Student: The target is a DUF222 domain-containing protein from Nonomuraea: MTQDGDAGVPGSLAKVLADVAAERAAQDARWGTQVLPDGTGGDRAVAESGVARHATDTAAREGALTWRHVLAEEVLEAFAETEPGRLRAELVQVAAVAVKWAQALDRRPSGRPGSTTGVPP

The starting minibinder is: DYYYYYFLSPEERREYERRSLRRQILQIIYELEDTAEYIISSAESGSMSPQWRRFFRERYKKGLRRLLRLVERYEAVQ

Here is the predicted structure of the unmutated complex.
């Protein structure tokens, strides 16, 4: 699959993915391959994910949903996950929300904040 | 938390896991009921846009998938 021509378009998926790839390359240049335990799981992490889900649902019902709500929920769901396949899937979703948010910022006219009404994320 | 867990016997670990999973299952069931009530009441009042209806439908589906995974994990601990 080729994403020709899209990387130079502000707000495009290709542009943000190119930026992410560049940051990943810079991280490798600075730190090399790192080995760390996941640090996920436990009752506290599970409880925190539930609180985040509730906050997202509440904000959505009140017309006050933000990108911060959506990303925080995904991150905390990942923190509650211990099975490697499930954790990887959650991390892909975390990355996807962050990318979508960056695209939204790139498409936003300068100086105008995003709206929390009208259209869900 | 994790340090204490590692000193448990295998059966004590399984019992800890069962209780944790039970709480998670019951919590998700509560959340599904609450979401379903919101979707239904909003549809009856006509107060929700099609886009927001889709948003909450997708959240309900995600909750269902989470419940299924939790039940599967609970059975695996048995």
């Amino acid at each position: 699959m080729t994403q020709d021509g899209d990387a130079g378009v502000p707000g495009s998926l290709a542009k943000v993915l190119a930026d992410v790839a560049a940051e990943r390359a810079a991280q490798d240049a600075r730190w090399g391959t790192q080995v760390l335990p996941d640090g996920t799981g436990g009752d506290r992490a599970v409880a925190e994910s539930g609180v985040a889900r509730h906050a997202t649902d509440t904000a959505a019902r009140e017309g006050a949903l933000t990108w911060r709500h959506v990303l925080a929920e995904e991150v905390l769901e990942a923190f509650a996950e211990t099975e490697p396949g499930r954790l990887r899937a959650e991390l892909v979703q975390v990355a996807a929300v962050a990318v979508k948010w960056a695209q939204a910022l790139d498409r936003r006219p300068s100086g105008r904040p995003g709206s929390t009404t009208g259209v869900p994320p | 938390d994790y340090y204490y867990y590692y000193f448990l016997s295998p059966e004590e670990r399984r019992e800890y896991e069962r209780r944790s999973l039970r709480r998670q299952i019951l919590q998700i069931i509560y959340e599904l009921e609450d979401t379903a009530e919101y979707i239904i009441s909003s549809a009856e009042s006509g107060s929700m846009s099609p886009q927001w209806r889709r948003f909450f439908r997708e959240r309900y589906k995600k909750g269902l998938r989470r419940l299924l995974r939790l039940v599967e994990r609970y059975e695996a601990v048995q």

Tutor: Every structure and binding outcome here comes from prediction rather than measurement.

Student: If we make p.Arg23Asn and p.Gln51Asn in the binder, do we lose affinity?

Tutor: No, predicted affinity is kept. In helix 2, Asn23 gives up the salt bridge that arginine makes with target Asp43. In helix 3, Asn51 rests against target Pro120, as glutamine does. The bridge seems dispensable here, but with no gain, the starting design remains the parent.

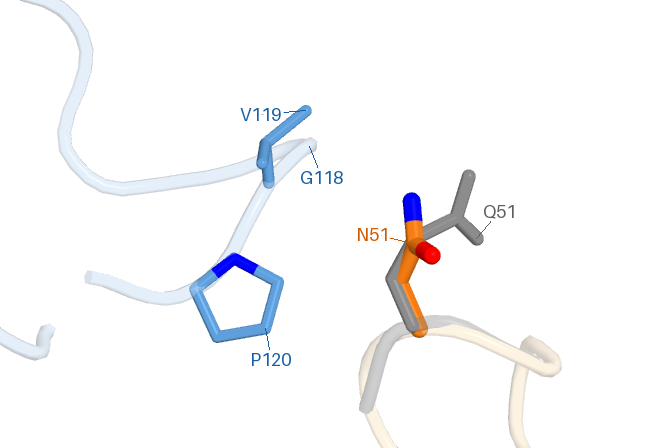
The p.Gln51Asn site, with the old side chain gray, the new one orange, and target Gly118, Val119 and Pro120 blue. In every panel, a dashed line is a polar contact in that particular model; the description keeps to bonds found in a majority of the models.

Student: Could p.Phe56Trp boost binding to the target?

Tutor: Yes, it is predicted to. Phenylalanine at this helix 3 position lies against target Ala60 and Arg61. Tryptophan keeps both and also reaches target Asp57, so its larger ring probably covers more of the target helix. This mutant becomes the parent.

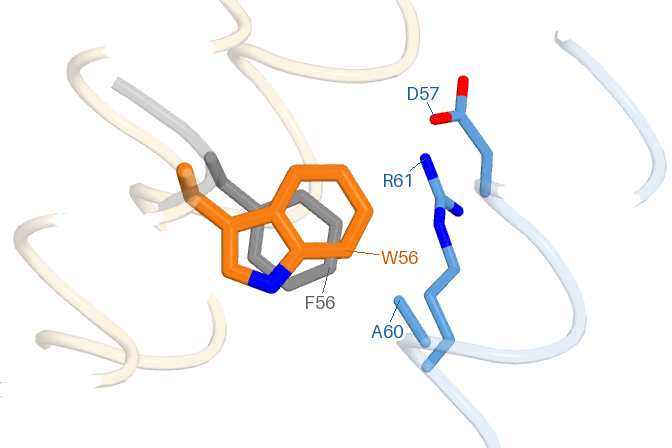
The p.Phe56Trp site with target Asp57, Ala60 and Arg61.

Student: If p.Arg69Ser were the only difference from the parent, would binding remain the same?

Tutor: Yes, modelled binding is about the same. Arg69, in helix 3, leans on target Arg86, putting positive charges together, while serine only grazes it. Binder Lys62 also gains a salt bridge to target Glu73. Better electrostatics may offset the lost packing. The parent stays.

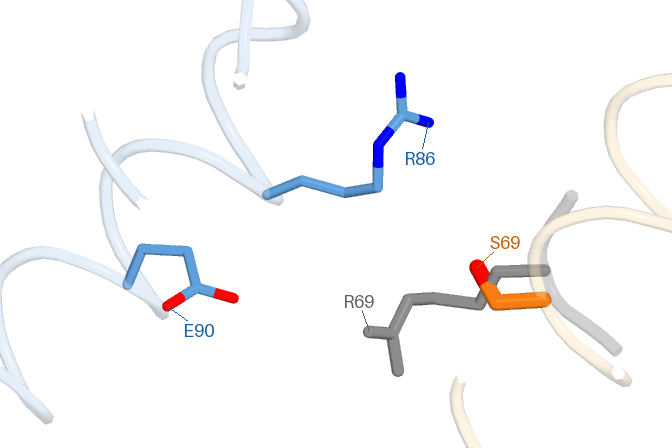
The p.Arg69Ser site with target Arg86 and Glu90.

Student: Do we lose affinity with p.Phe55Ala?

Tutor: No, predicted affinity holds, although the binder shifts. Phe55, in helix 3, sits against target Ala60, Leu65 and Pro120, whereas alanine has no stable partner. Binder Tyr16 and Arg23 lose their bonds to target Asp43, and binder Gln51 leaves target Pro120. New contacts may compensate: binder Gln24 hydrogen-bonds to the backbone of target Ala47, and binder Ile28 meets target Arg53. The parent keeps Phe55.

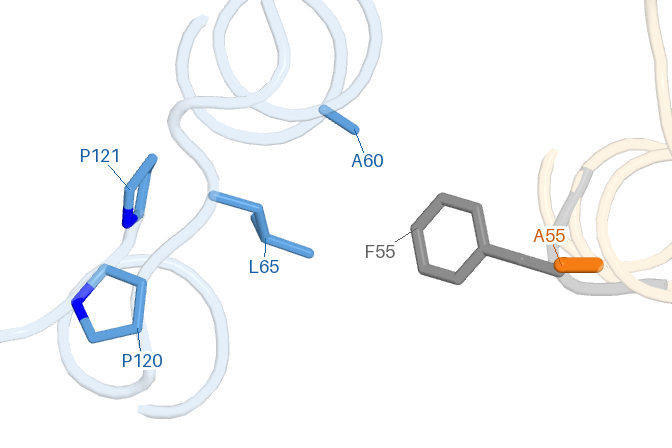
The p.Phe55Ala site with target Ala60, Leu65, Pro120 and Pro121.

Student: Could p.Asp34Ala strengthen binding?

Tutor: No, binding is expected to stay level. Asp34, in helix 2, makes a salt bridge and a backbone hydrogen bond with target Arg61, which alanine hardly reaches. Binder Trp52 gains a hydrogen bond to the backbone of target Gly118, perhaps balancing the loss. The mutation is not carried forward.

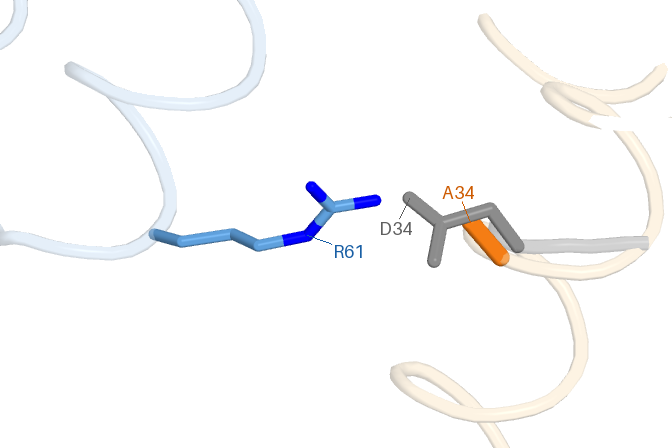
The p.Asp34Ala site with target Arg61.

Student: With p.Phe55Val as the only change, would binding remain the same?

Tutor: No, predicted binding decreases, so the parent stands. Valine loses the ring's contacts with target Ala60, Leu65 and Pro120. Binder Gln51 and Trp52 also leave target Pro120, and Trp52 leaves target Leu65. Since alanine is tolerated, losing the ring cannot be the whole explanation. The difference may be that valine unsettles Trp52 without bringing compensating contacts.

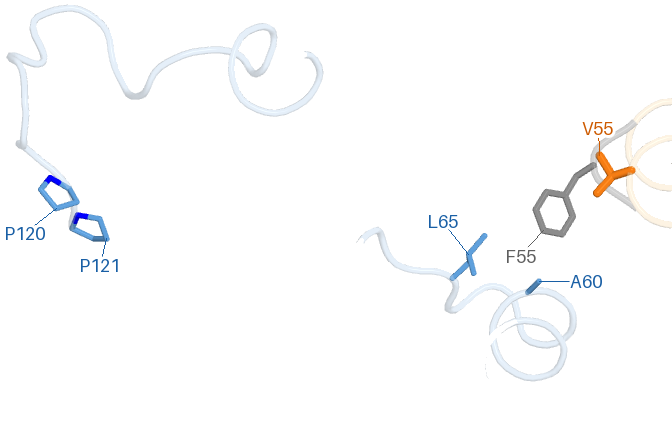
The p.Phe55Val site with target Ala60, Leu65, Pro120 and Pro121.

Student: If we make p.Arg23Val and p.Arg59Val, do we lose affinity?

Tutor: Yes, predicted affinity falls sharply, and the binder cannot be placed reliably. In the parent, Arg23 pairs with target Asp43, and Arg59, in helix 3, bridges target Asp57 and Glu73. Valine can form none of these salt bridges. The earlier tolerance of Asn23 points toward position 59, though this pair cannot separate the effects. Both mutations are dropped.

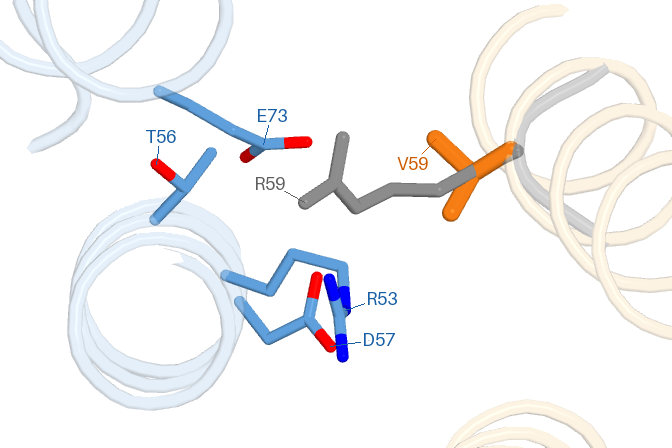
The p.Arg59Val site, laid onto the parent's pose, with target Arg53, Thr56, Asp57 and Glu73.

Student: Could p.Trp56Arg boost binding?

Tutor: No, it greatly reduces modelled binding and leaves no trustworthy pose. The aromatic surface against target Asp57, Ala60 and Arg61 is gone. A flexible, positive side chain probably covers that patch poorly and may repel target Arg61. The parent keeps Trp56.

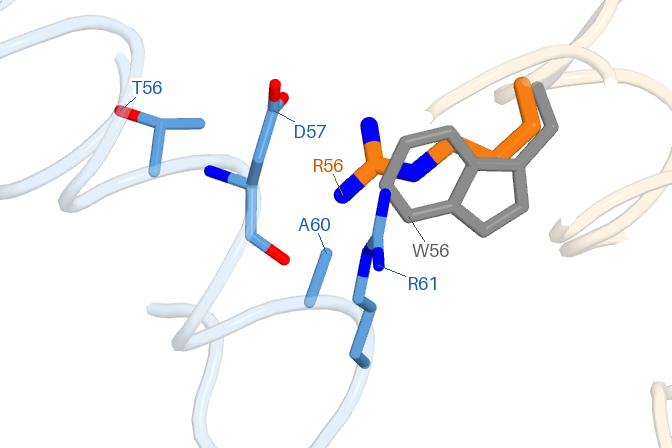
The p.Trp56Arg site, laid onto the parent's pose, with target Thr56, Asp57, Ala60 and Arg61.

Student: If p.Arg59His were the only difference, would binding be unchanged?

Tutor: No, predicted binding drops steeply, and the binder's placement becomes uncertain. Histidine is shorter than arginine and mostly neutral, so it presumably cannot bridge target Asp57 and Glu73. Here the loss traces to position 59 alone, and Arg59 stays.

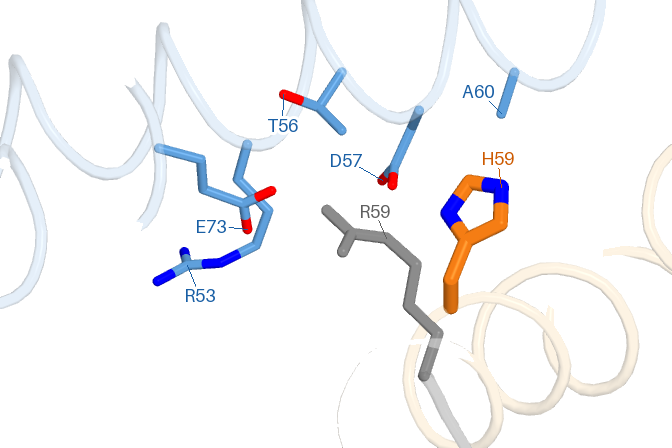
The p.Arg59His site with target Arg53, Thr56, Asp57 and Glu73.

Student: Do p.Arg66Leu and p.Arg73Met together cost affinity?

Tutor: Yes, computed affinity falls. These helix 3 arginines form salt bridges with target Glu77 and Glu81, respectively, despite lying near target arginines. In the mutant, Leu66 only brushes target Val46 and Arg53, while Met73 settles against target Asp43 and Val46. Helix 2 contacts rearrange too, with binder Tyr16 and Arg23 losing their bonds to target Asp43. The bridges may help position the binder, but neither mutation can be blamed alone, and neither is kept.

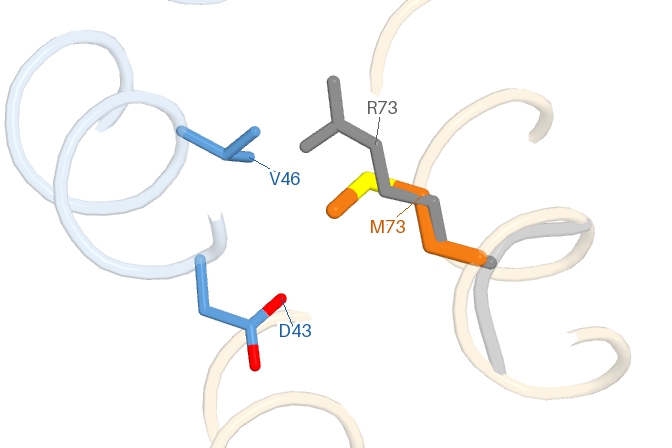
The p.Arg73Met site, with the parent laid onto the new pose, beside target Asp43 and Val46.

Student: Could p.Asp1Arg improve binding?

Tutor: No, predicted binding stays level. Asp1, in the binder's terminal loop, touches the similarly charged target Asp43, while arginine finds no lasting contact. Binder Lys62 gains a bridge to target Glu73. These changes look helpful, so the contacts do not explain the flat result. The parent is unchanged.

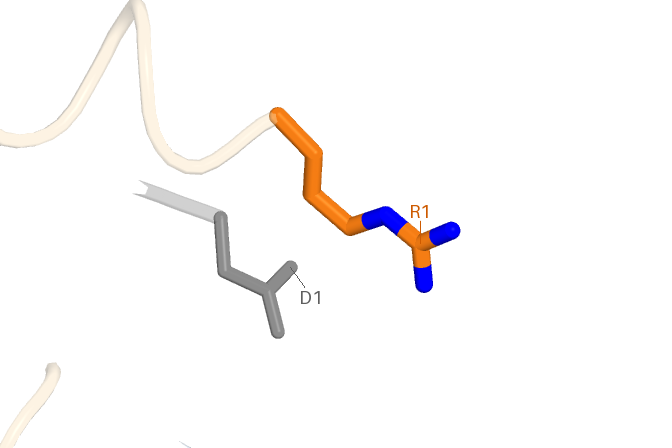
The p.Asp1Arg site, with the parent laid onto the new pose and no target residue near enough to draw.

Student: If the mutant differed only by p.Trp52Tyr and p.Phe55Leu, would binding remain the same?

Tutor: No, it is predicted to decrease. Both original helix 3 rings lie against target Leu65 and Pro120. Tyr52 merely skims target Ala60, Leu55 skims target Ala60 and Leu65, and binder Gln51 loses target Pro120. The smaller pair seems to fill this nonpolar patch less well, and is not adopted.

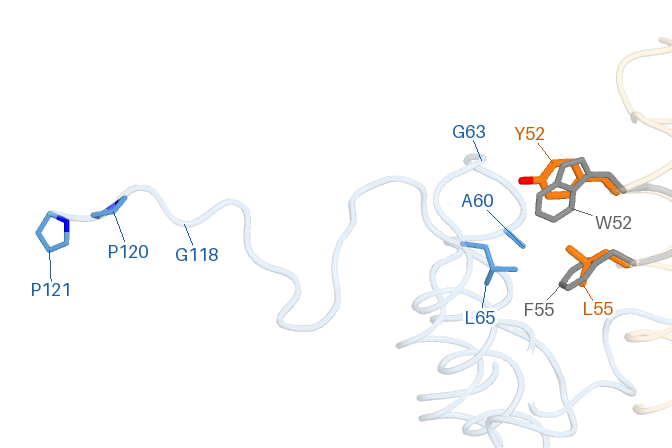
The p.Trp52Tyr and p.Phe55Leu sites with target Ala60, Leu65 and Pro120.

Student: If we make p.Tyr38Arg and p.Trp56Tyr, do we lose affinity?

Tutor: Yes, modelled affinity falls a long way. Arg38, in helix 2, still lies against target Arg61, but now brings a like charge. Tyr56 hydrogen-bonds to that residue's backbone, in place of tryptophan's packing across target Asp57, Ala60 and Arg61. Binder Tyr16 also loses its bond to target Asp43. Repulsion and lost packing could both contribute. The parent stays.

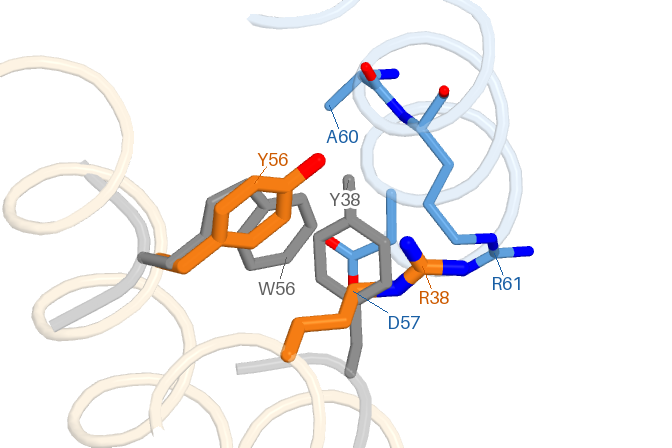
The p.Tyr38Arg and p.Trp56Tyr sites with target Asp57, Ala60 and Arg61.

Student: Could p.Phe55Trp boost binding?

Tutor: Yes, predicted binding improves. Tryptophan retains the contacts with target Ala60, Leu65 and Pro120 and adds target Thr56, while binder Trp52 gains a hydrogen bond to the backbone of target Gly118. Although the alanine mutant manages without a ring, a broader one appears to make fuller use of this patch. This is the new parent.

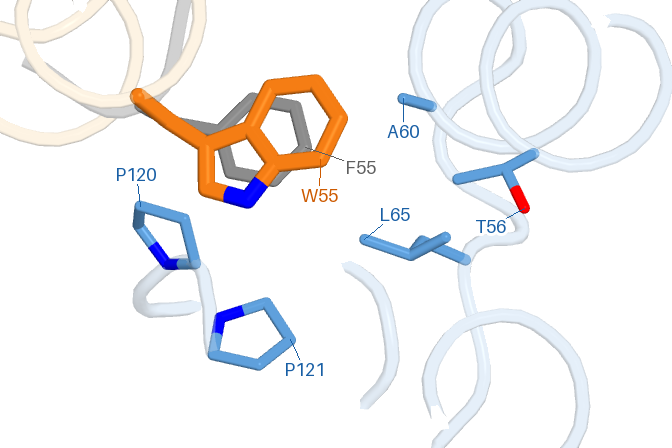
The p.Phe55Trp site with target Thr56, Ala60, Leu65 and Pro120.

Student: Would binding remain the same with p.Trp56Pro and p.Arg73Ile?

Tutor: No, computed binding decreases greatly, with no dependable pose. Proline removes the ring lying on target Asp57, Ala60 and Arg61 and may distort helix 3. Isoleucine cannot keep the salt bridge to target Glu81. Their separate shares are unknown, and neither carries forward.

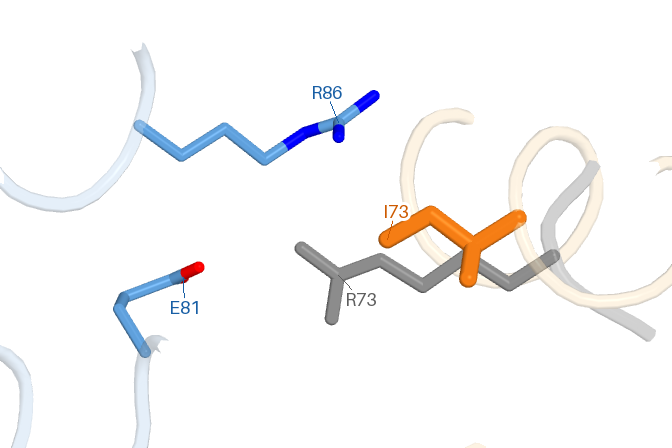
The p.Arg73Ile site with target Glu81 and Arg86.

Student: If we make p.Gln24Asn and p.Thr35Arg, do we lose affinity?

Tutor: No, we gain predicted affinity. Both lie in helix 2. Asn24 preserves glutamine's contact with target Val46. Thr35 scarcely reaches target Asp57 and Arg61, whereas Arg35 forms a salt bridge with that aspartate, despite the positive target Arg53 nearby. The bridge is a plausible cause, but neither mutation is tested alone. Both enter the parent.

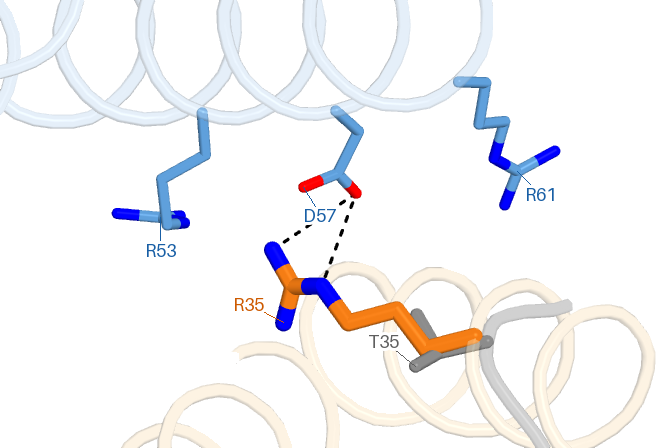
The p.Thr35Arg site with target Arg53, Asp57 and Arg61.

Student: Could p.Lys62Arg strengthen binding?

Tutor: No, binding is expected to stay level. Lys62, in helix 3, bridges target Glu74 and Glu77, while arginine holds no consistent contact despite its equal charge. The contacts do not explain why losing those bridges costs so little. The parent keeps lysine.

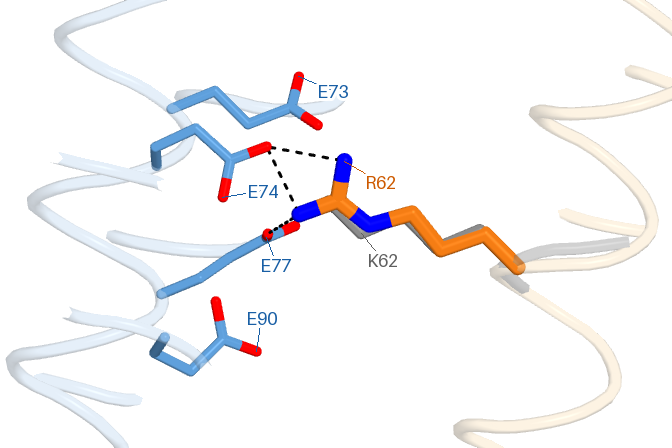
The p.Lys62Arg site with target Glu73, Glu74, Glu77 and Glu90.

Student: Which design comes out best overall?

Tutor: The one carrying p.Gln24Asn, p.Thr35Arg, p.Phe55Trp and p.Phe56Trp. It is predicted to bind far better than the start, with a confidently modelled interface: DYYYYYFLSPEERREYERRSLRRNILQIIYELEDRAEYIISSAESGSMSPQWRRWWRERYKKGLRRLLRLVERYEAVQ

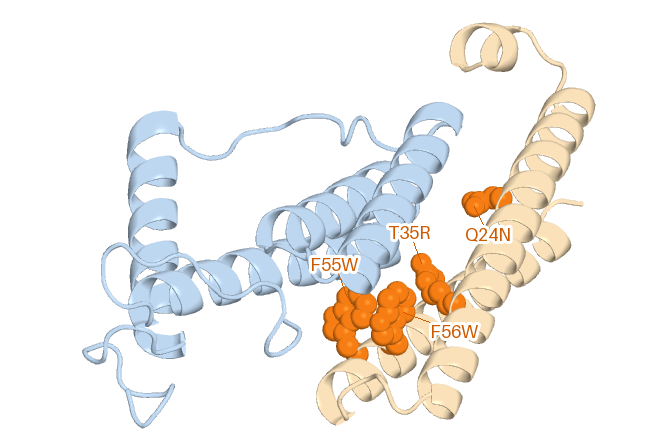
The final complex, with the target pale blue, the binder pale orange, and side chains that differ from the start as orange spheres.

Student: What does this target want from a binder?

Tutor: The predictions favor large aromatic side chains on helix 3, beside a long positive one. Binder Trp52 and Trp55 cover target Leu65 and Pro120, binder Trp56 lies across target Asp57, Ala60 and Arg61, and binder Arg59 bridges target Asp57 and Glu73. They also favor binder Arg35 facing target Asp57, at least alongside Asn24, and keeping binder Arg66 and Arg73 as a pair opposite target Glu77 and Glu81.

Not every salt bridge matters equally: binder positions 23, 34 and 62 can lose theirs with little predicted change, and positions 1, 51 and 69 also tolerate the substitutions tried. Above all, the predictions argue against replacing binder Arg59 or putting arginine at 56. They also disfavor valine at 55, shrinking 52 and 55 together, and, on evidence from paired mutations only, proline or tyrosine at 56 and a positive charge at 38 beside target Arg61.